# Reading a nanobody interface on TusC, one change at a time

An exposed loop proline offers a small, rigid ring to pack against on the surface of our target, the sulfurtransferase complex subunit TusC from Gammaproteobacteria. The same site includes a pair of aspartates and a nonpolar stretch of helix.

Target sequence: MNKPLFIQHRAPYQGYGALETLDALLVAAAFGQNPSVLFQGDGVWQLLPSQEAQLMGRTSVVAQLVALPLYDVDDIYVYEESLTARGLDVAQLALPVTRLKREEMAAFIAQHTPIIRF

Starting nanobody (VHH): QVQLVESGGALVQPGGSLRLSCAASGRSISFFNMRWYRQAPGKEREWVAYIPNRGGTTLYEDSVKGRFTISRDDARNTVYLQMNSLKPEDTAVYYCAAVHVSYSGKETYWGQGTQVTVSS

The two are predicted to dock like this:
């Protein structure tokens, strides 16, 4: 059975990549594809609680991410080294995620098809 | 492995209240994101409420928001669904689910369900 992997690698405020990936993830979930989402690189910034969206009157990426359980999206992962490289800890994140270690990444990605990033 | 047993379902009048319990055994619910689902006759099972394993943000399906409250007591290994202002459309079998996610995938454990009937 195909299980898509969506990779969030861009900061929430840099272009539209984060929103485009999120939209595609939600469509896949709506069609029952049981997608996974992996946050790596600058994508890990999307997982922080944000005060900026409220102040700017913009839709918050993290507000949409915390709603993922409504779509039965539970396969939410973060690359641990992307957090540590940025001085972040899982306790700071707005939603529960499963951490992936460096040695787990290749096998994890290989379990998925297709791989989607914007 | 975790086993889940729901209880508290009953026949109630519209506007009434019920509290459902989901008792877990085998493993601590502290490892699981917990959910309530319901399934009315002839319909697909639908999501109702969610509570993360760290006691963070709870989420509710729109039709129950403000009327239902999910809570967890990890020390008693039990999840609750407080249902207020019940309506006939809330009639369903209610299921508790425990979701564990690891690098090797997602595992979901289900209870047997408890019947809630709202009828005048």
């Amino acid at each position: 059975m195909n299980k898509p992997l969506f990779i969030q690698h861009r900061a929430p405020y840099q272009g539209y990549g984060a929103l485009e990936t999120l939209d595609a993830l939600l469509v896949a979930a709506a069609f029952g594809q049981n997608p996974s989402v992996l946050f790596q690189g600058d994508g890990v910034w999307q997982l922080l609680p944000s005060q900026e969206a409220q102040l700017m009157g913009r839709t918050s990426v993290v507000a949409q991410l915390v709603a993922l359980p409504l779509y039965d999206v539970d396969d939410i992962y973060v690359y641990e080294e992307s957090l540590t490289a940025r001085g972040l800890d899982v306790a700071q994140l707005a939603l529960p995620v499963t951490r992936l270690k460096r040695e787990e990444m290749a096998a994890f990605i290989a379990q998925h098809t297709p791989i989607i990033r914007f | 492995q975790v086993q889940l047993v729901e209880s508290g379902g009953a026949l109630v009048q519209p506007g009434g209240s019920l509290r459902l319990s989901c008792a877990a055994s085998g493993r601590s619910i502290s490892f699981f994101n917990m959910r309530w689902y319901r399934q009315a006759p002839g319909k697909e099972r639908e999501w109702v409420a969610y509570i993360p394993n760290r006691g963070g943000t709870t989420l509710y399906e729109d039709s129950v928001k403000g009327r239902f409250t999910i809570s967890r007591d990890d020390a008693r290994n039990t999840v609750y669904l407080q249902m207020n202002s019940l309506k006939p459309e809330d009639t369903a079998v209610y299921y508790c689910a425990a979701v564990h996610v690891s690098y090797s995938g997602k595992e979901t454990y289900w209870g047997q369900g408890t019947q809630v009937t709202v009828s005048s």

All structures and outcomes here are computed, and none has been checked by experiment. Numbering runs sequentially along each chain, with no antibody scheme.

In the starting model, binder Pro52 rests on that proline, target Pro96. Binder Arg35 forms salt bridges with target Asp72 and Asp74, while binder Trp47, Tyr50 and Leu59 cover target Pro69 and Leu70. CDR3 reaches from target Asp74 to Glu104. Every change is made in the binder, and each candidate is compared with the parent sequence, meaning the best design so far.

## 1. p.Arg54Asn

Our model estimates that p.Arg54Asn boosts binding. In CDR2, arginine only grazes target Val90, Ala91 and Pro96, whereas asparagine settles against Pro96. A short, neutral side chain probably fits this uncharged loop better. Binder Arg35 stops packing against target Pro69, but the change is carried forward.

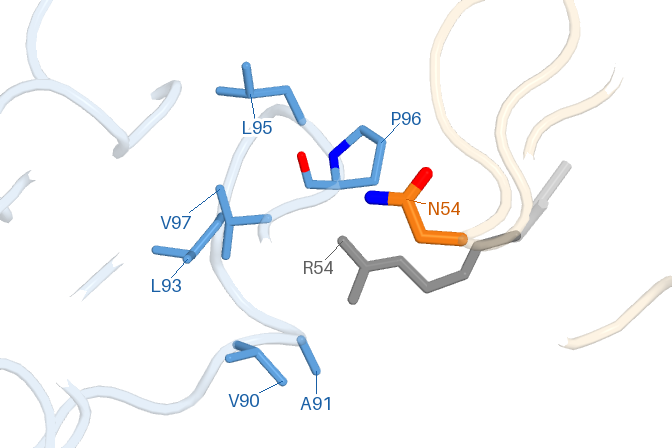
The p.Arg54Asn change near target Val90, Ala91 and Pro96, with the old side chain gray, the new one orange and target residues blue. In every panel, a dashed line is a polar contact in that particular model; the text counts only contacts that most of the models share.

## 2. p.Ser104Asn

As far as predicted binding goes, p.Ser104Asn is beneficial. Either residue at this CDR3 position merely brushes target Gln111, so the gain may be indirect: binder Thr57 and Leu59 now reach target Val66, and binder Arg35 regains its packing with Pro69. Asn104 joins the parent sequence.

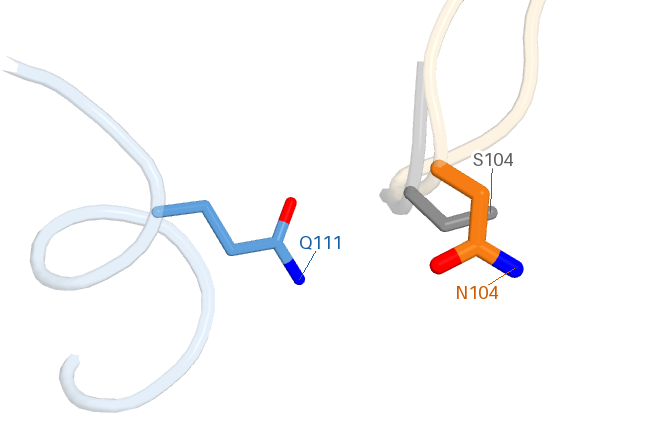
The p.Ser104Asn change beside target Gln111.

## 3. p.Leu59Ile

Set against the parent sequence, p.Leu59Ile is predicted to bind far more weakly. Leucine in CDR2 spans target Val66, Pro69 and Leu70, while isoleucine holds only Leu70, and binder Thr57 also loses Val66. Branching closer to the backbone seems to cover this helix less well, so leucine stays.

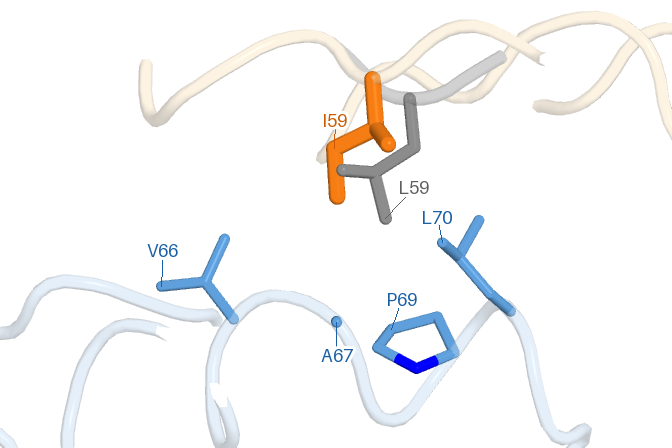
The p.Leu59Ile change with target Val66, Pro69 and Leu70.

## 4. p.Val101Leu/p.Tyr103Leu

The binder bearing p.Val101Leu/p.Tyr103Leu is expected to stick much worse than the parent sequence. In CDR3, Val101 normally lies against target Asp74 and Tyr77 and hydrogen-bonds through its backbone to Thr98, while binder Tyr103 meets target Glu104 and Phe108. The model cannot place this candidate reliably, so neither change can be singled out, and both are dropped.

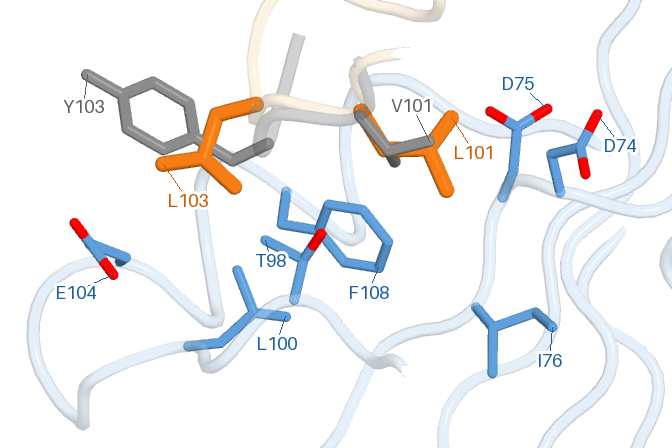
The p.Val101Leu/p.Tyr103Leu changes with target Asp74, Thr98, Glu104 and Phe108.

## 5. p.Pro52Ala

In silico, affinity declines sharply with p.Pro52Ala. Alanine still touches target Pro96, but binder Asn54 loses that contact, and binder Thr57 and Leu59 come off target Val66. Proline's restricted backbone plausibly holds CDR2 in shape for its neighbours, and it is retained.

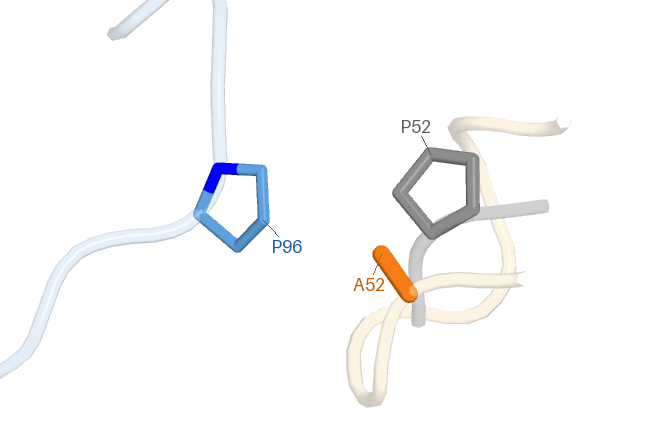
The p.Pro52Ala change beside target Pro96.

## 6. p.Asn53His

Predicted binding after p.Asn53His is reduced. Histidine lies against target Pro96, which the CDR2 asparagine hardly reaches. That added contact does not explain the decline, and the change is left out.

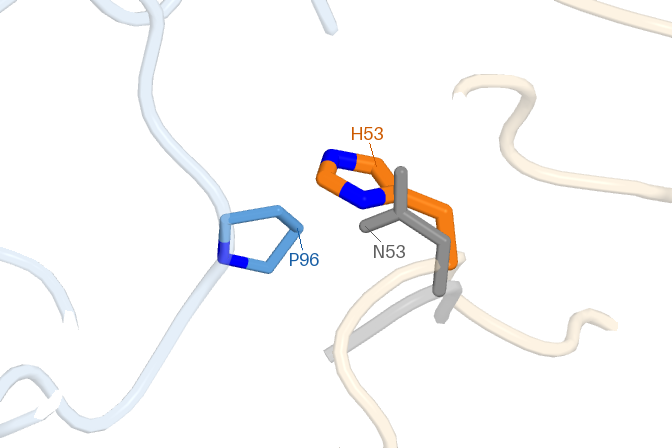
The p.Asn53His change beside target Pro96.

## 7. p.Val101Thr/p.Gly105Leu

Our model estimates that p.Val101Thr/p.Gly105Leu greatly diminishes binding. Threonine puts a hydroxyl where valine meets target Asp74 and Tyr77, and leucine adds bulk where glycine skims target Asp75 and Tyr77. Either could upset CDR3, but there is no trustworthy bound structure to tell us. Neither is kept.

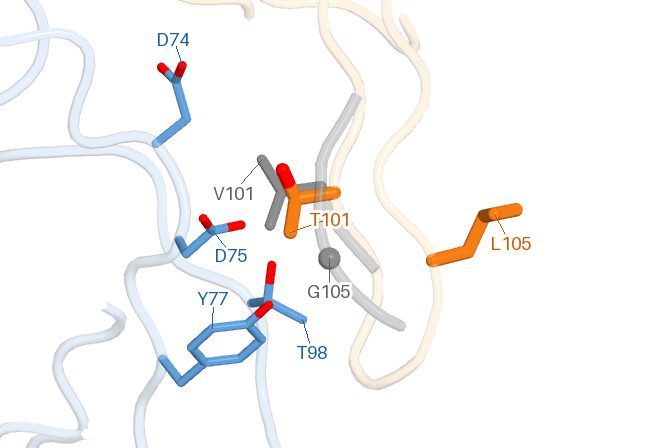
The p.Val101Thr/p.Gly105Leu changes with target Asp74, Asp75, Tyr77 and Thr98.

## 8. p.Tyr50Arg/p.Leu59Thr

For modelled binding, p.Tyr50Arg/p.Leu59Thr is severely detrimental. Both original CDR2 residues cover target Pro69, with the leucine also reaching Val66 and Leu70. A charge and a small polar group presumably suit this greasy patch poorly, although the candidate's placement is uncertain and the effects cannot be separated. The parent sequence stands.

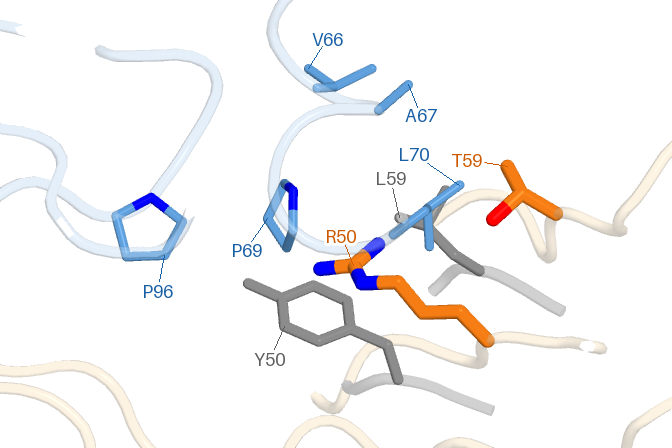
The p.Tyr50Arg/p.Leu59Thr changes with target Val66, Pro69 and Leu70.

## 9. p.Tyr50Glu

So, p.Tyr50Glu versus the parent sequence: the candidate is predicted to bind far more weakly, and is discarded. No dependable complex emerges. Glutamate removes the aromatic ring lying on target Pro69 and brings negative charge toward an already acidic site, either of which could contribute.

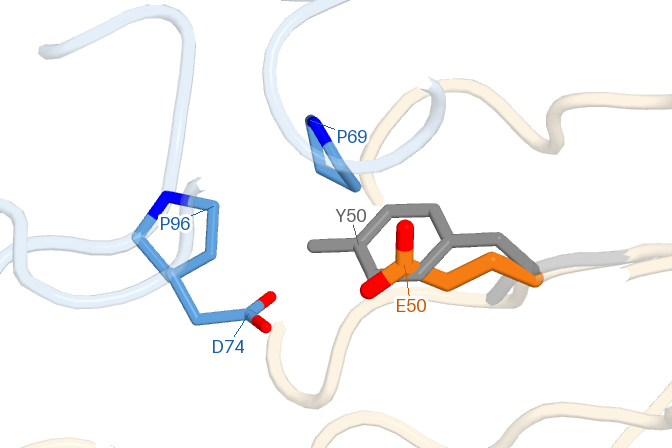
The p.Tyr50Glu candidate laid onto the parent sequence's pose, with target Pro69, Asp74 and Pro96.

## 10. p.Gly105Val

The binder bearing p.Gly105Val sticks much worse in the model. Glycine lightly touches target Asp75 and Tyr77, while valine finds no lasting partner. Binder Ser102 loses its backbone hydrogen bond to Tyr77, and CDR2 lets go of target Val66.

New contacts, from binder Tyr103 to target Leu100 and binder Asn104 to target Gln111, do not compensate. CDR3 may need glycine's small size or backbone freedom here, and Gly105 remains.

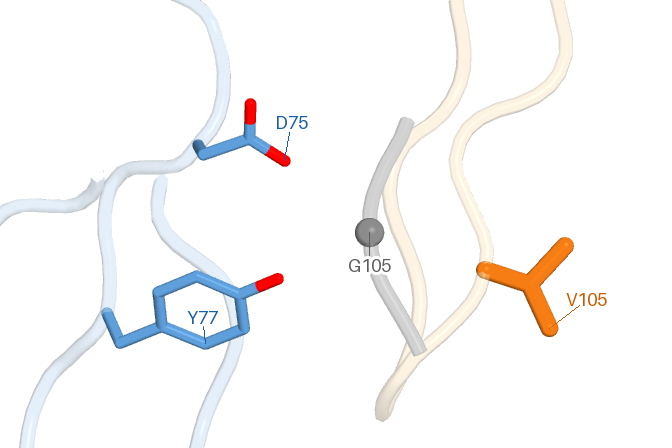
The p.Gly105Val change with target Asp75 and Tyr77.

## 11. p.Asn54Gly

Computed affinity falls steeply with p.Asn54Gly. Asparagine's packing against target Pro96 disappears, and glycine makes no consistent contact in its place. Lost surface and a floppier CDR2 are both reasonable explanations. Asn54 stays.

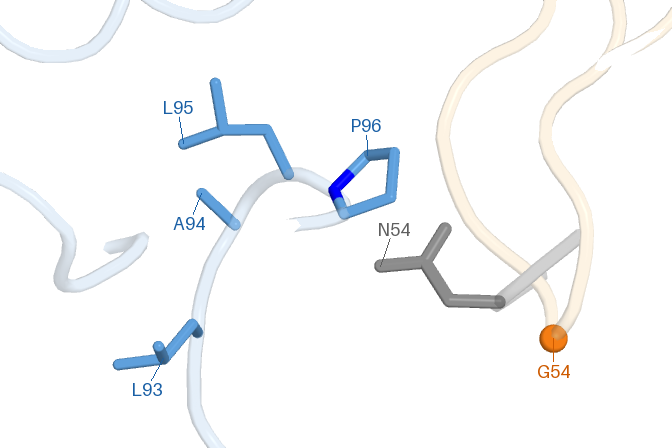
The p.Asn54Gly change near target Leu93, Ala94, Leu95 and Pro96.

## 12. p.Phe32Tyr

Binding after p.Phe32Tyr is predicted to be about unchanged. Neither ring at this CDR1 position engages the target steadily, which probably leaves the extra hydroxyl with little to do. Binder Leu59 loses target Val66 at no evident cost. The parent sequence keeps Phe32.

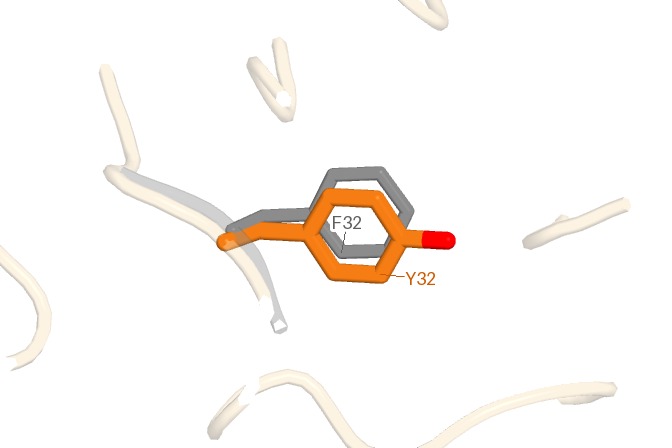
The p.Phe32Tyr change, with no target residue close enough to draw.

## 13. p.Arg35Phe

Our model estimates that p.Arg35Phe diminishes binding drastically. This CDR1 arginine pairs with target Asp72 and Asp74 and hydrogen-bonds to the backbone of Pro69. Phenylalanine's side chain can do none of that, which likely explains why the model finds no convincing way to dock it. Arginine is retained.

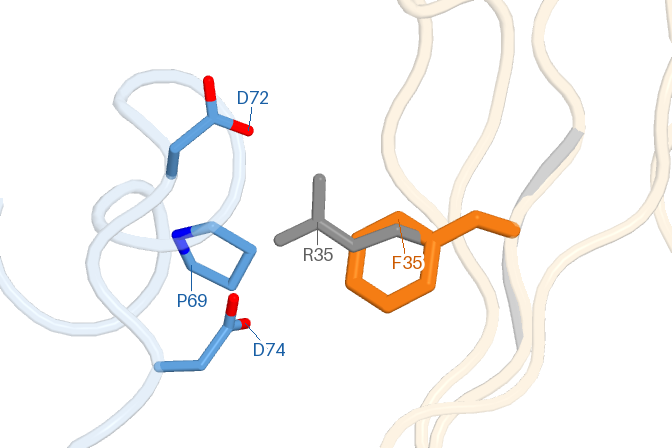
The p.Arg35Phe candidate laid onto the parent sequence's pose, with target Pro69, Asp72 and Asp74.

## 14. p.Asn53Trp/p.Tyr103Pro

As far as predicted binding goes, p.Asn53Trp/p.Tyr103Pro is beneficial. Tryptophan rests on target Pro96, where asparagine made only glancing contact, and binder Asn54 gains a hydrogen bond to the backbone of target Leu95. In CDR3, proline keeps contact with target Glu104 and trades Phe108 for Leu100.

The CDR2 contacts with target Val66 are lost, as is a backbone hydrogen bond from binder Lys106 to target Asp75. Aromatic rings often pack well on proline, and Pro103 may stiffen CDR3, but neither change is tested alone. Both enter the parent sequence.

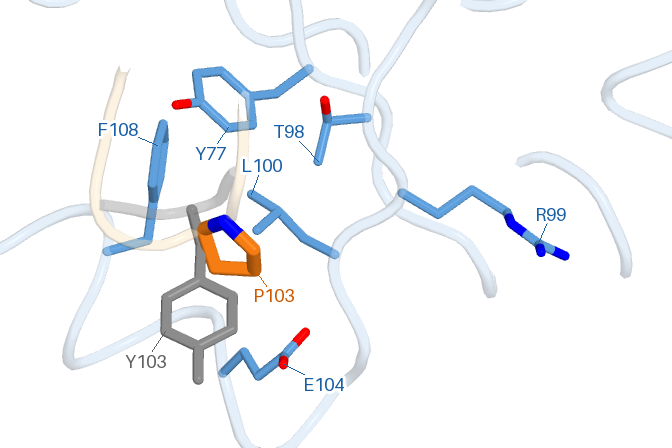
The p.Tyr103Pro change with target Leu100, Glu104 and Phe108.

## 15. p.Asn54Arg/p.Lys106Thr

Compared with the updated parent sequence, p.Asn54Arg/p.Lys106Thr is predicted to bind far more weakly. Arginine still meets target Pro96 and hydrogen-bonds to the backbones of Leu93 and Leu95, though packing against Leu95 is gone. Threonine swaps lysine's packing and salt bridge with target Asp74 for a hydrogen bond to Asp75.

The lost charge pair may matter, but Arg54 also trails asparagine in candidate 1, so both changes are suspects. Neither is carried forward.

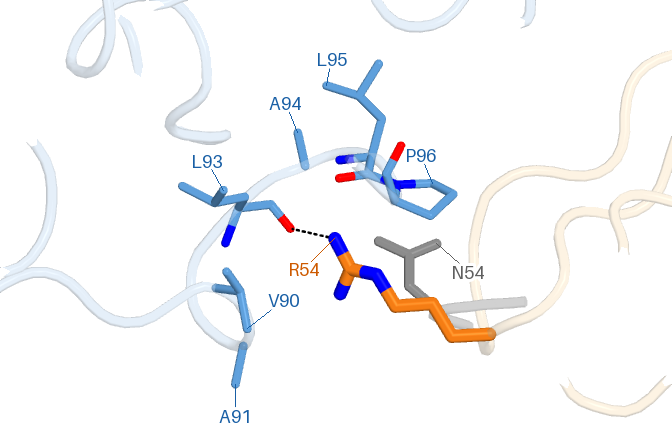
The p.Asn54Arg change with target Leu93, Leu95 and Pro96.

## 16. p.Arg35Phe/p.Val101Leu

The binder bearing p.Arg35Phe/p.Val101Leu is expected to stick much worse, and is set aside. Its bound position is unresolved. It gives up arginine's salt bridges to target Asp72 and Asp74 and enlarges the side chain beside target Tyr77. Phe35 alone causes a large predicted loss in candidate 13, so we learn little about Leu101.

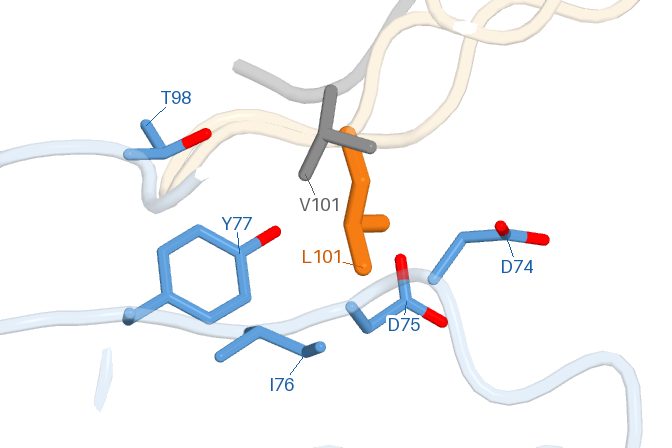
The p.Val101Leu change, with the candidate laid onto the parent sequence's pose, near target Asp74, Tyr77 and Thr98.

## 17. p.Val99Ile

In silico, the affinity of p.Val99Ile is roughly on par with the parent sequence. Both CDR3 side chains sit against target Asp74, suggesting room for an extra carbon but no reward for it. Binder Asn54 loses its hydrogen bond to target Leu95 without a clear penalty. Val99 stays.

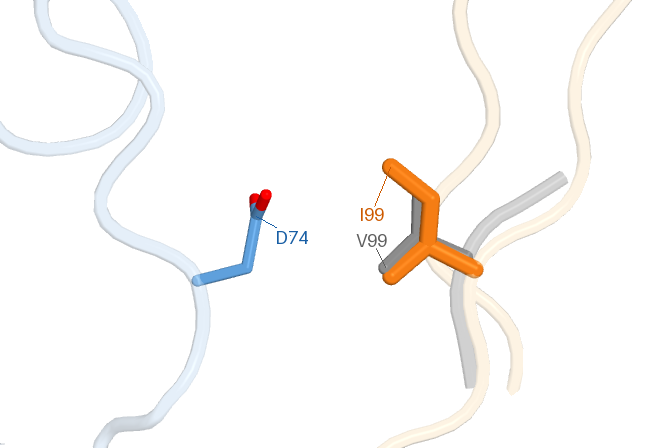
The p.Val99Ile change beside target Asp74.

## 18. p.Pro103Glu

Modelled binding after p.Pro103Glu is reduced. Proline's packing against target Leu100 and Glu104 gives way to a negative charge close to Glu104. Repulsion and lost packing are the likely causes, and proline is kept.

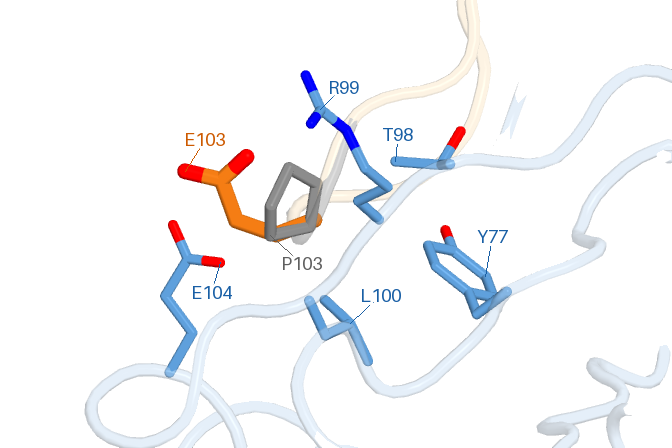
The p.Pro103Glu change with target Arg99, Leu100 and Glu104.

## What this target wants from a binder

The best design overall is candidate 14, which carries p.Asn53Trp/p.Arg54Asn/p.Tyr103Pro/p.Ser104Asn and is predicted to bind far better than the start.

Final sequence: QVQLVESGGALVQPGGSLRLSCAASGRSISFFNMRWYRQAPGKEREWVAYIPWNGGTTLYEDSVKGRFTISRDDARNTVYLQMNSLKPEDTAVYYCAAVHVSPNGKETYWGQGTQVTVSS

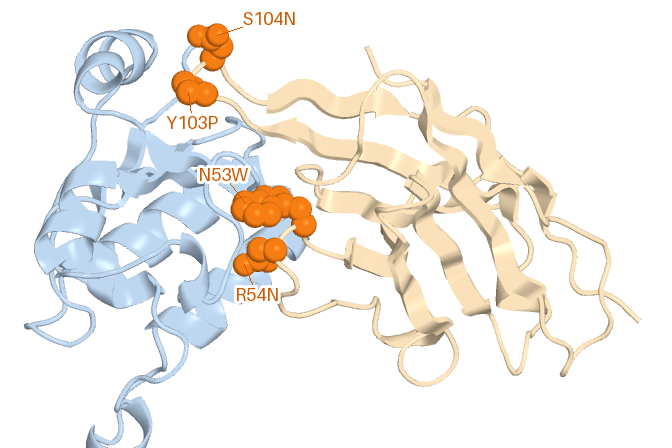
The whole final complex, with the target pale blue, the binder pale orange and side chains that differ from the start as orange spheres.

At target Asp72 and Asp74, the predictions favor positive partners: binder Arg35 most clearly, and probably Lys106. Over target Pro69 and Leu70, they favor aromatic and aliphatic cover from binder Tyr50 and Leu59, alongside the untested Trp47. Contact with target Val66 appears dispensable.

Around target Pro96, the preferred binder residues are a rigid Pro52, a broad Trp53 and a compact, polar Asn54. In CDR3, the predictions favor small nonpolar Val101 and Pro103, followed by Asn104 and Gly105. The support for Trp53 comes only together with Pro103, and Val101 is never changed alone.

On the binder, the predictions argue against acids at positions 50 and 103, phenylalanine at 35, histidine at 53, trimming Pro52 or Asn54, and adding bulk at 105. Conservative swaps at 32 and 99 look neutral, but at 59 even leucine's isomer is costly in the model, so shape deserves as much attention as hydrophobicity.